Side-chain swaps in a nanobody against a DUF6673 family protein

The target is a DUF6673 family protein from Paraclostridium bifermentans, possibly a single domain of it: MIKINGVELEFDAYDADQIEKIEKVSKKIDEIDIPEGSSWSQIIRLRCEGIFNFFDTVFGEGTAYKVFEGKANLTKCNLILADFLDQAGEEIKKTNEEMDKRFNKFSPNRAQRRAKK

The starting binder is a nanobody: DVQLVESGGGLVQAGGSLRLSCAASGFTFRNSVMYWGRQAPGKGREWVSGIDASGGRTAYASSVKGRFTISRDNAKNTLYLQMNNLKPEDTALYYCVKSPFGVLTSGYYLELFGYWGQGTQVTVSS

Here is the predicted structure of the unmutated complex.
Amino acid sequence: MIKINGVELEFDAYDADQIEKIEKVSKKIDEIDIPEGSSWSQIIRLRCEGIFNFFDTVFGEGTAYKVFEGKANLTKCNLILADFLDQAGEEIKKTNEEMDKRFNKFSPNRAQRRAKK
Amino acid sequence: DVQLVESGGGLVQAGGSLRLSCAASGFTFRNSVMYWGRQAPGKGREWVSGIDASGGRTAYASSVKGRFTISRDNAKNTLYLQMNNLKPEDTALYYCVKSPFGVLTSGYYLELFGYWGQGTQVTVSS
């Protein structure tokens, strides 16, 4: 469970459906086309709309409005995205540490030590 | 497609230095937030350092802060990591990593969402 700007969002780093959505929309954000000659206000809107689409795609239609209140402020949108990425990263780190603890007894080093006996 | 080619790894004595390079292609390098990541033997991949598109802001994992310096040359599409005072625990496969997002953070999310190169091995002997 991640809390972003007062909104609770369900995130599961090992839910294949959710991660697939994140992967697809991450490519769309990375590939946002900013037309040559765009004004600063147009650039702000395009980048913020990419972030809105990220949250709506991953967490469901209407999520971006709850989080951003329809405000295309690039600094605020970037800070909220960064907060999400940091919290998601902490969940990934925590899960990886738990998996390492549970599966260390099957490590190659353990198998190699037994084989030498 | 995104291509990231690391170089500069090798065997070095504890306390020594290495400089890693990453040649980037297939995307607009100057617009991208970039990271170095690493994977030590028997462990998961972790971020090491990050740098924003202009090079004006940087971030470091606590284990390397003060010893490693990330930099970039946008004219050459190249990312660098200067590693000083190397320790045996720095032994790892080091990766150049591209973020799909335009914000510099602590980079833990990159394990799942980053574009990772093939890596260059750094081995620090005691």

The site is mostly helical, taking in target residues from I19 to D30, F54, and a stretch from N78 to N96. The nanobody meets it with its CDR3 loop. Numbering is sequential along each chain rather than by an antibody scheme, and every residue named from 98 upward is the binder's. All structures and binding outcomes here are computed, and none has been measured. Each variant is built on the best design so far, called the working design.

The first variant swaps V to Y at position 103, where the valine rests on target N78, L81 and A82. On this prediction, the swap would weaken binding. The tyrosine keeps A82 but trades N78 and L81 for L79, suggesting that the ring is too large to sit where valine does.

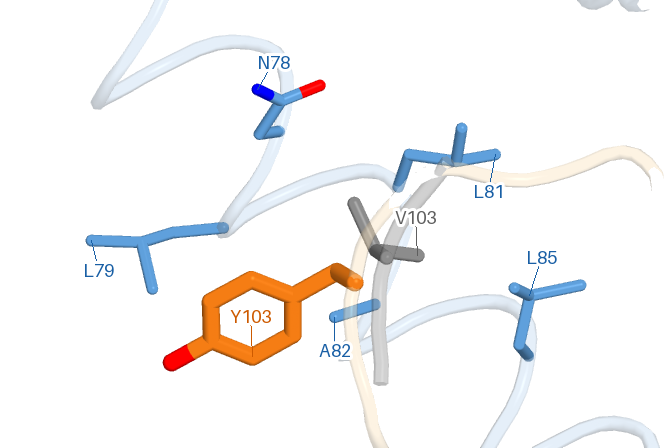
V to Y at 103 beside target N78, L79, L81 and A82, with the old side chain gray, the new one orange and the target's residues blue. Each close-up shows one of several predicted models, with close polar atoms joined by dashes; the discussion ignores those that don't recur across predictions.

Next is F to W at position 101. The phenylalanine lies against target S26 and a hydrophobic cluster of I29, F54, L81 and L85. With tryptophan in place, the modelled target is engaged less well than by the working design. The larger ring keeps the cluster but loses S26, and binder P100 leaves target D30, so the extra bulk may displace this part of the loop.

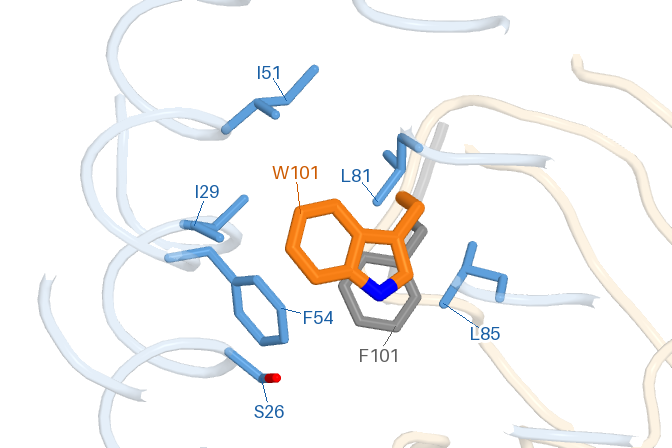
F to W at 101, with target S26, I29, F54, L81 and L85.

Two swaps come together: K to Y at position 98 and Y to L at 115. The lysine forms a salt bridge with target D30, while Y115 only grazes K27 and D30. In simulations, this variant is predicted to bind less favorably than the working design. Y98 packs and hydrogen-bonds against D30, L115 makes no lasting contact, and P100 loses D30. Giving up the charge pair is a plausible cost, though the swaps are not separated.

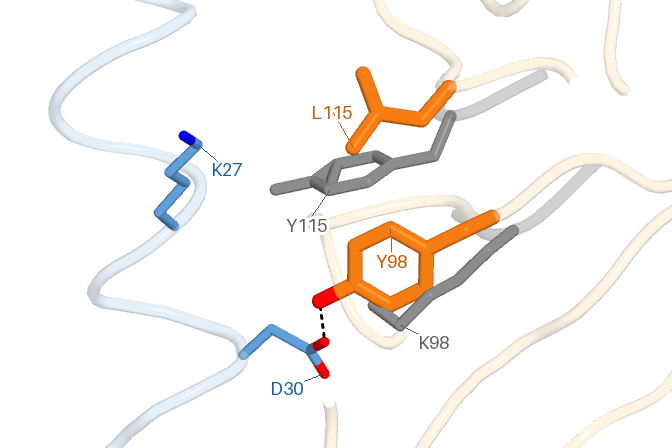
K to Y at 98 and Y to L at 115, with target K27 and D30.

The next swap is Y to I at position 109, where the tyrosine sits on target L85. The prediction is for stronger binding, and this variant becomes the working design. Isoleucine still touches L85. Elsewhere, binder T105 gains target L85 and F113 gains E23, while L112 loses A13. A more compact hydrophobic side chain may let the loop settle better against the helices.

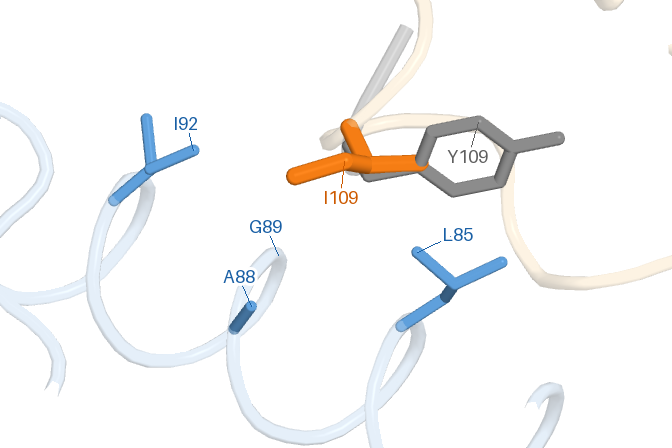
Y to I at 109, with target L85, A88, G89 and I92.

L to Y at position 112 is paired with F to K at 113. The leucine touches target I92, and the phenylalanine covers I19, I22 and E23. With these swaps, predicted engagement is far worse than for the working design. The complex cannot be placed reliably, so there are no new contacts to read. A charge facing two isoleucines could be costly, as could a bulkier residue at 112.

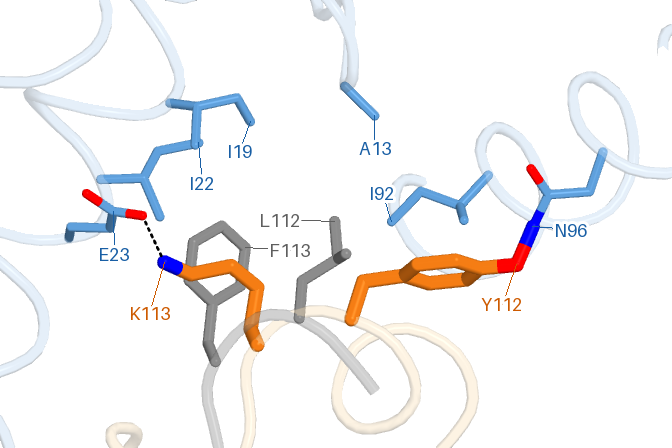
L to Y at 112 and F to K at 113, with target I19, I22, E23 and I92.

Another variant swaps I to F at position 109, where isoleucine meets target L85. The computed complex is less favorable than the working design's. Phenylalanine also reaches L85, but the binder shifts and F113 loses target E23. Together with the original tyrosine, this suggests that an aromatic ring fits less well here.

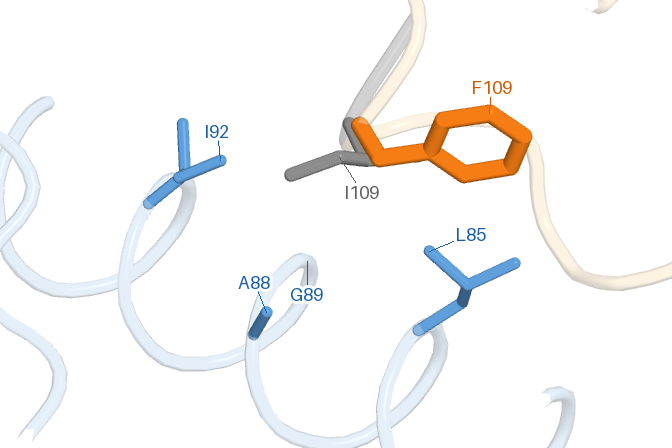
I to F at 109, with target L85, A88, G89 and I92.

Y to S at position 108 comes with I to L at 109. The tyrosine lies across target G89 and K93, and the isoleucine on L85. On this prediction, binding would be much weaker. Serine keeps only G89. Leucine adds A88 and G89, but binder T105 loses target D86 and L112 loses I92. Removing the ring from K93 may matter, as may leucine's different branching.

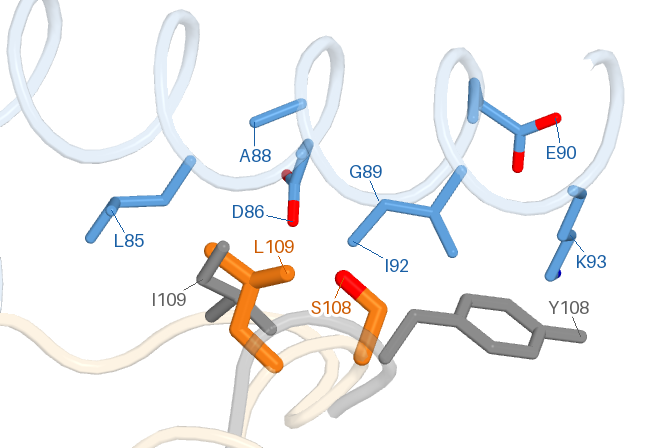
Y to S at 108 and I to L at 109, with target L85, A88, G89 and K93.

Next, I to A at position 109 replaces the side chain resting on target L85. The modelled target is engaged far less well than by the working design. Alanine only brushes L85 and G89, and the binder moves, with F101 losing target S26, T105 losing D86, and L112 and F113 rearranging. A methyl group is probably too small to hold the loop in place.

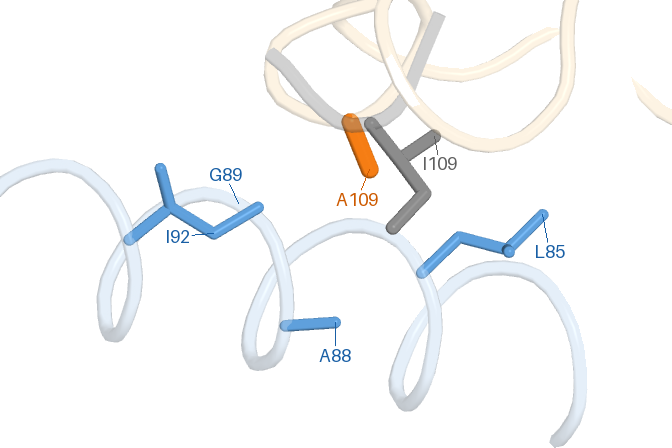
I to A at 109, with target L85, A88, G89 and I92.

P to R at position 100 changes a residue lying against target S26 and D30. From simulations of the complex, this variant is expected to bind less favorably than the working design. Arginine touches S26 but forms no salt bridge with D30, and binder T105 loses target D86. Proline's rigid ring may help shape the loop, and a nearby acid does not guarantee a partner for a new positive charge.

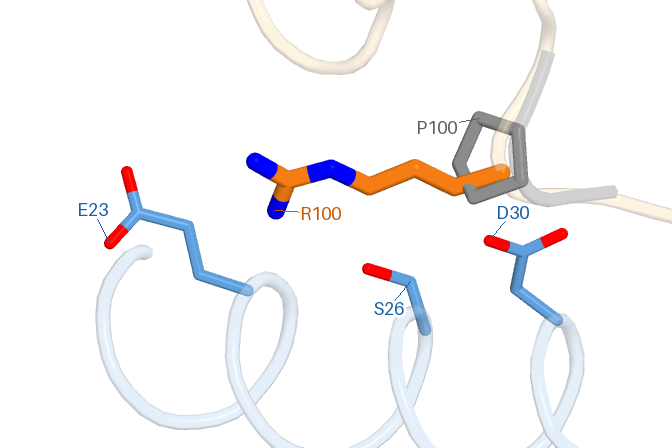
P to R at 100, with target E23, S26 and D30.

F to W at position 101 is now combined with I to W at 109. In the working design, F101 touches target S26, F54 and L85, and I109 touches L85. The pair is predicted to weaken binding. Both tryptophans reach L85, and W101 exchanges S26 for L81. The binder shifts, and the backbone hydrogen bond from its S106 to target D86 is lost. Crowding is plausible, since larger rings also fare worse at each position separately.

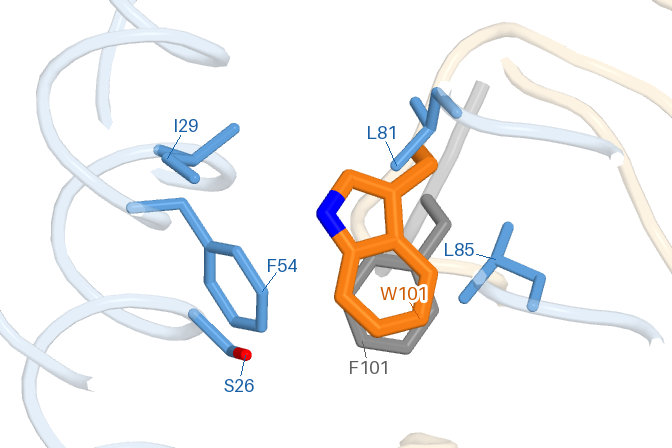
F to W at 101, with target S26, I29, F54, L81 and L85.

The next variant has P to V at position 100 and S to K at 106. Proline contacts target S26 and D30, while serine hydrogen-bonds to D86 through both backbone and side chain. With these swaps, computed engagement falls below the working design's. The binder moves, and valine keeps only D30. Lysine retains the backbone bond and leans on D86 without a salt bridge. Losing either the proline ring or the serine hydroxyl could be responsible.

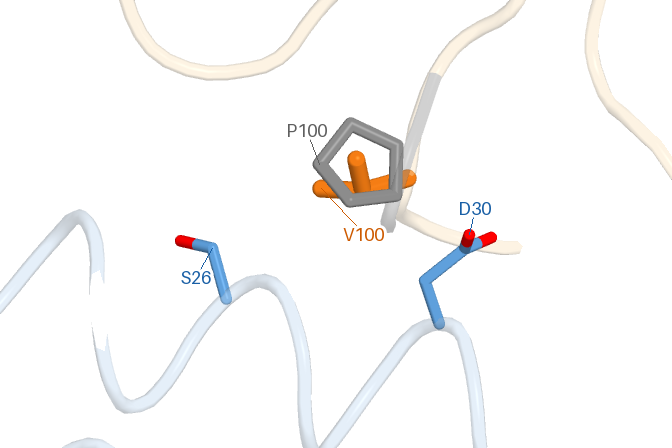
P to V at 100, with target S26 and D30.

P to K at position 100 is tried with Y to T at 108, replacing residues that touch target S26 and D30, and G89 and K93, respectively. The simulated variant is predicted to bind far less favorably than the working design. Lysine keeps only S26 and threonine only G89. The binder shifts, and F113 loses target I19 and E23. Both variants that shrink 108 lose K93 and drop sharply, which hints at a role for the ring, though each carries a second swap.

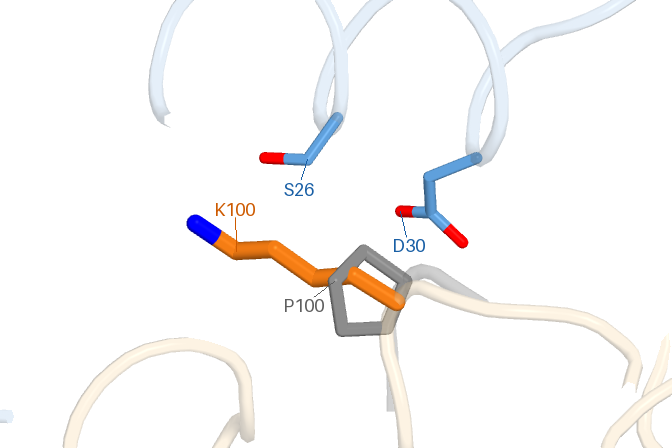
P to K at 100, with target S26 and D30.

S to Y at position 106 accompanies I to Y at 109. Serine hydrogen-bonds to target D86, and isoleucine rests on L85. On this prediction, the pair would make binding weaker. Y106 keeps only the backbone bond and Y109 stays on L85, while binder F101 loses target S26 and F113 loses E23. Restoring Y109 undoes the earlier gain, so the cost of changing 106 is unclear.

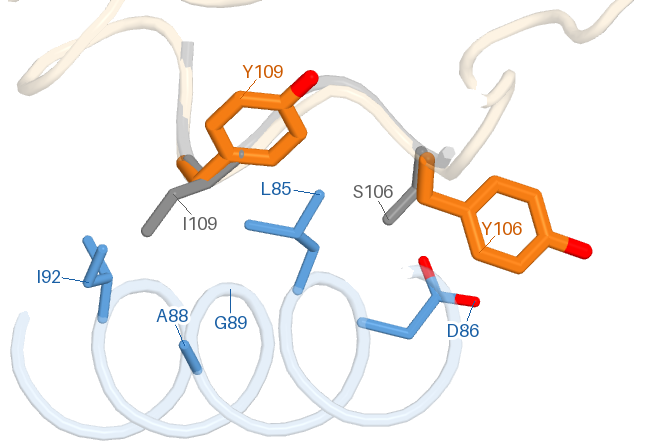
S to Y at 106 and I to Y at 109, with target L85 and D86.

Then comes I to D at position 109, again the residue on target L85. With aspartate there, the modelled target is engaged much worse than by the working design. It still touches L85 but brings its negative charge close to target D86, which binder T105 no longer contacts. Repulsion and a charged group against a hydrophobic surface probably both contribute.

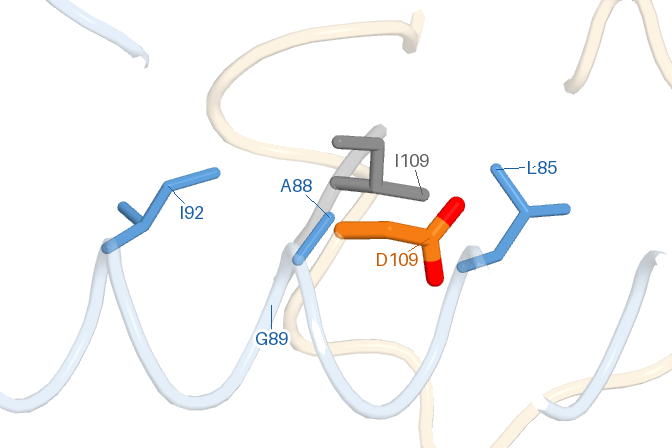
I to D at 109, with target L85, A88, G89 and I92.

L to N at position 112 alters the residue in contact with target I92. In simulations, the variant's predicted binding is less favorable than the working design's. Asparagine hardly reaches I92, and no other contact changes. The two side chains are similar in size, so the likely cost is replacing a hydrophobic contact with a polar amide.

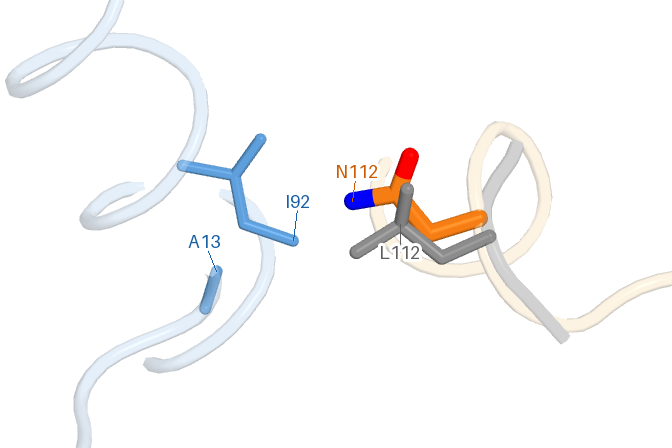
L to N at 112, with target A13 and I92.

T to I at position 105 is paired with F to L at 113. Threonine touches target A82, L85 and D86, and phenylalanine touches I19, I22 and E23. Predicted binding is about the same, and the working design is kept. The binder shifts, I105 loses D86 and L113 loses I19, while I109 gains target A88 and V103 loses L81. Both swaps may be tolerated, or their effects may cancel.

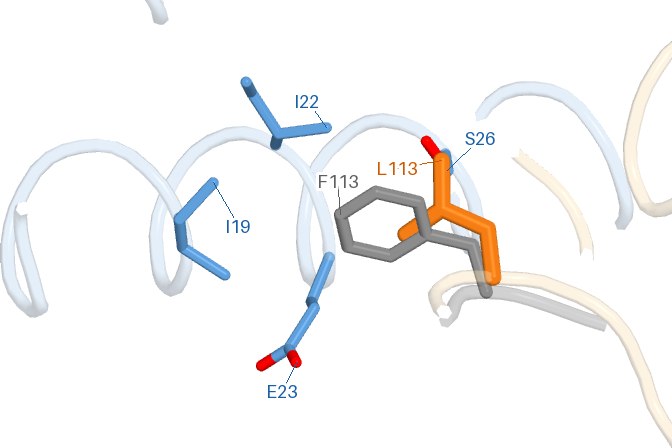
F to L at 113, with target I19, I22, E23 and S26.

I to V at position 109 comes with Y to L at 115. Isoleucine rests on target L85, and tyrosine only skims K27 and D30. With these swaps, the target is predicted to be engaged better than by the working design, and both are carried forward. Valine touches A88 and I92 as well as L85, while L115 has no stable contact. The shorter branched side chain may nest closer to the helix, but neither swap is tested alone.

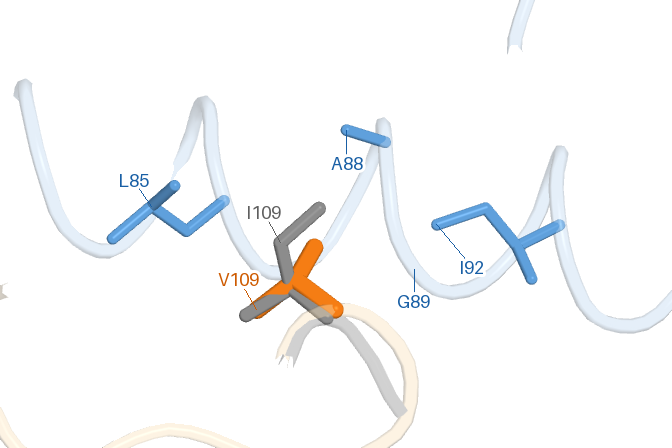
I to V at 109, with target L85, A88, G89 and I92.

That variant is the best overall. It differs from the start by Y to V at 109 and Y to L at 115, and is predicted to bind better, with moderate confidence in the modelled interface: DVQLVESGGGLVQAGGSLRLSCAASGFTFRNSVMYWGRQAPGKGREWVSGIDASGGRTAYASSVKGRFTISRDNAKNTLYLQMNNLKPEDTALYYCVKSPFGVLTSGYVLELFGLWGQGTQVTVSS

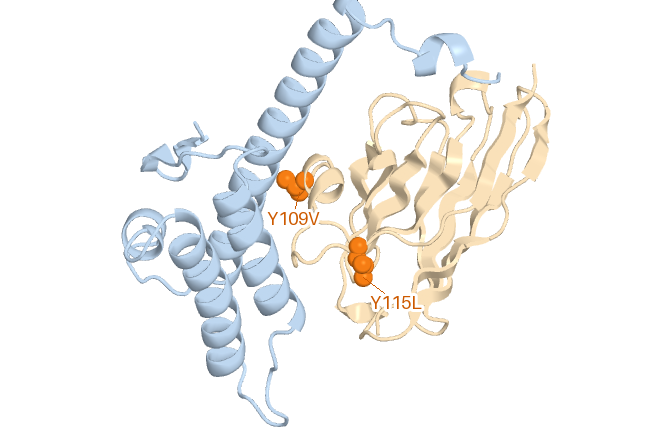
The whole final complex, with the target pale blue, the binder pale orange and the side chains that differ from the start as orange spheres.

The predictions favor a CDR3 that lays well-sized hydrophobic side chains along this target's helices. The evidence is clearest at binder position 109, over target L85, where isoleucine or valine, both branched next to the backbone, does best. Aromatic rings do worse there, and alanine and aspartate much worse. Elsewhere the predictions favor F101 against target S26 and L85, V103 on N78, L81 and A82, L112 on I92, and P100 beside S26 and D30.

With less certainty, because these positions change only in pairs, they favor K98 for its salt bridge to target D30, S106 for its hydrogen bonds to D86, Y108 across G89 and K93, and a hydrophobic residue at 113 by I22. Position 105 may accept threonine or isoleucine, and 115 makes little direct contact. The things to avoid are larger rings at 101 and 103, a polar residue at 112, negative charge at 109 near target D86, and probably small residues at 108 or a charge at 113.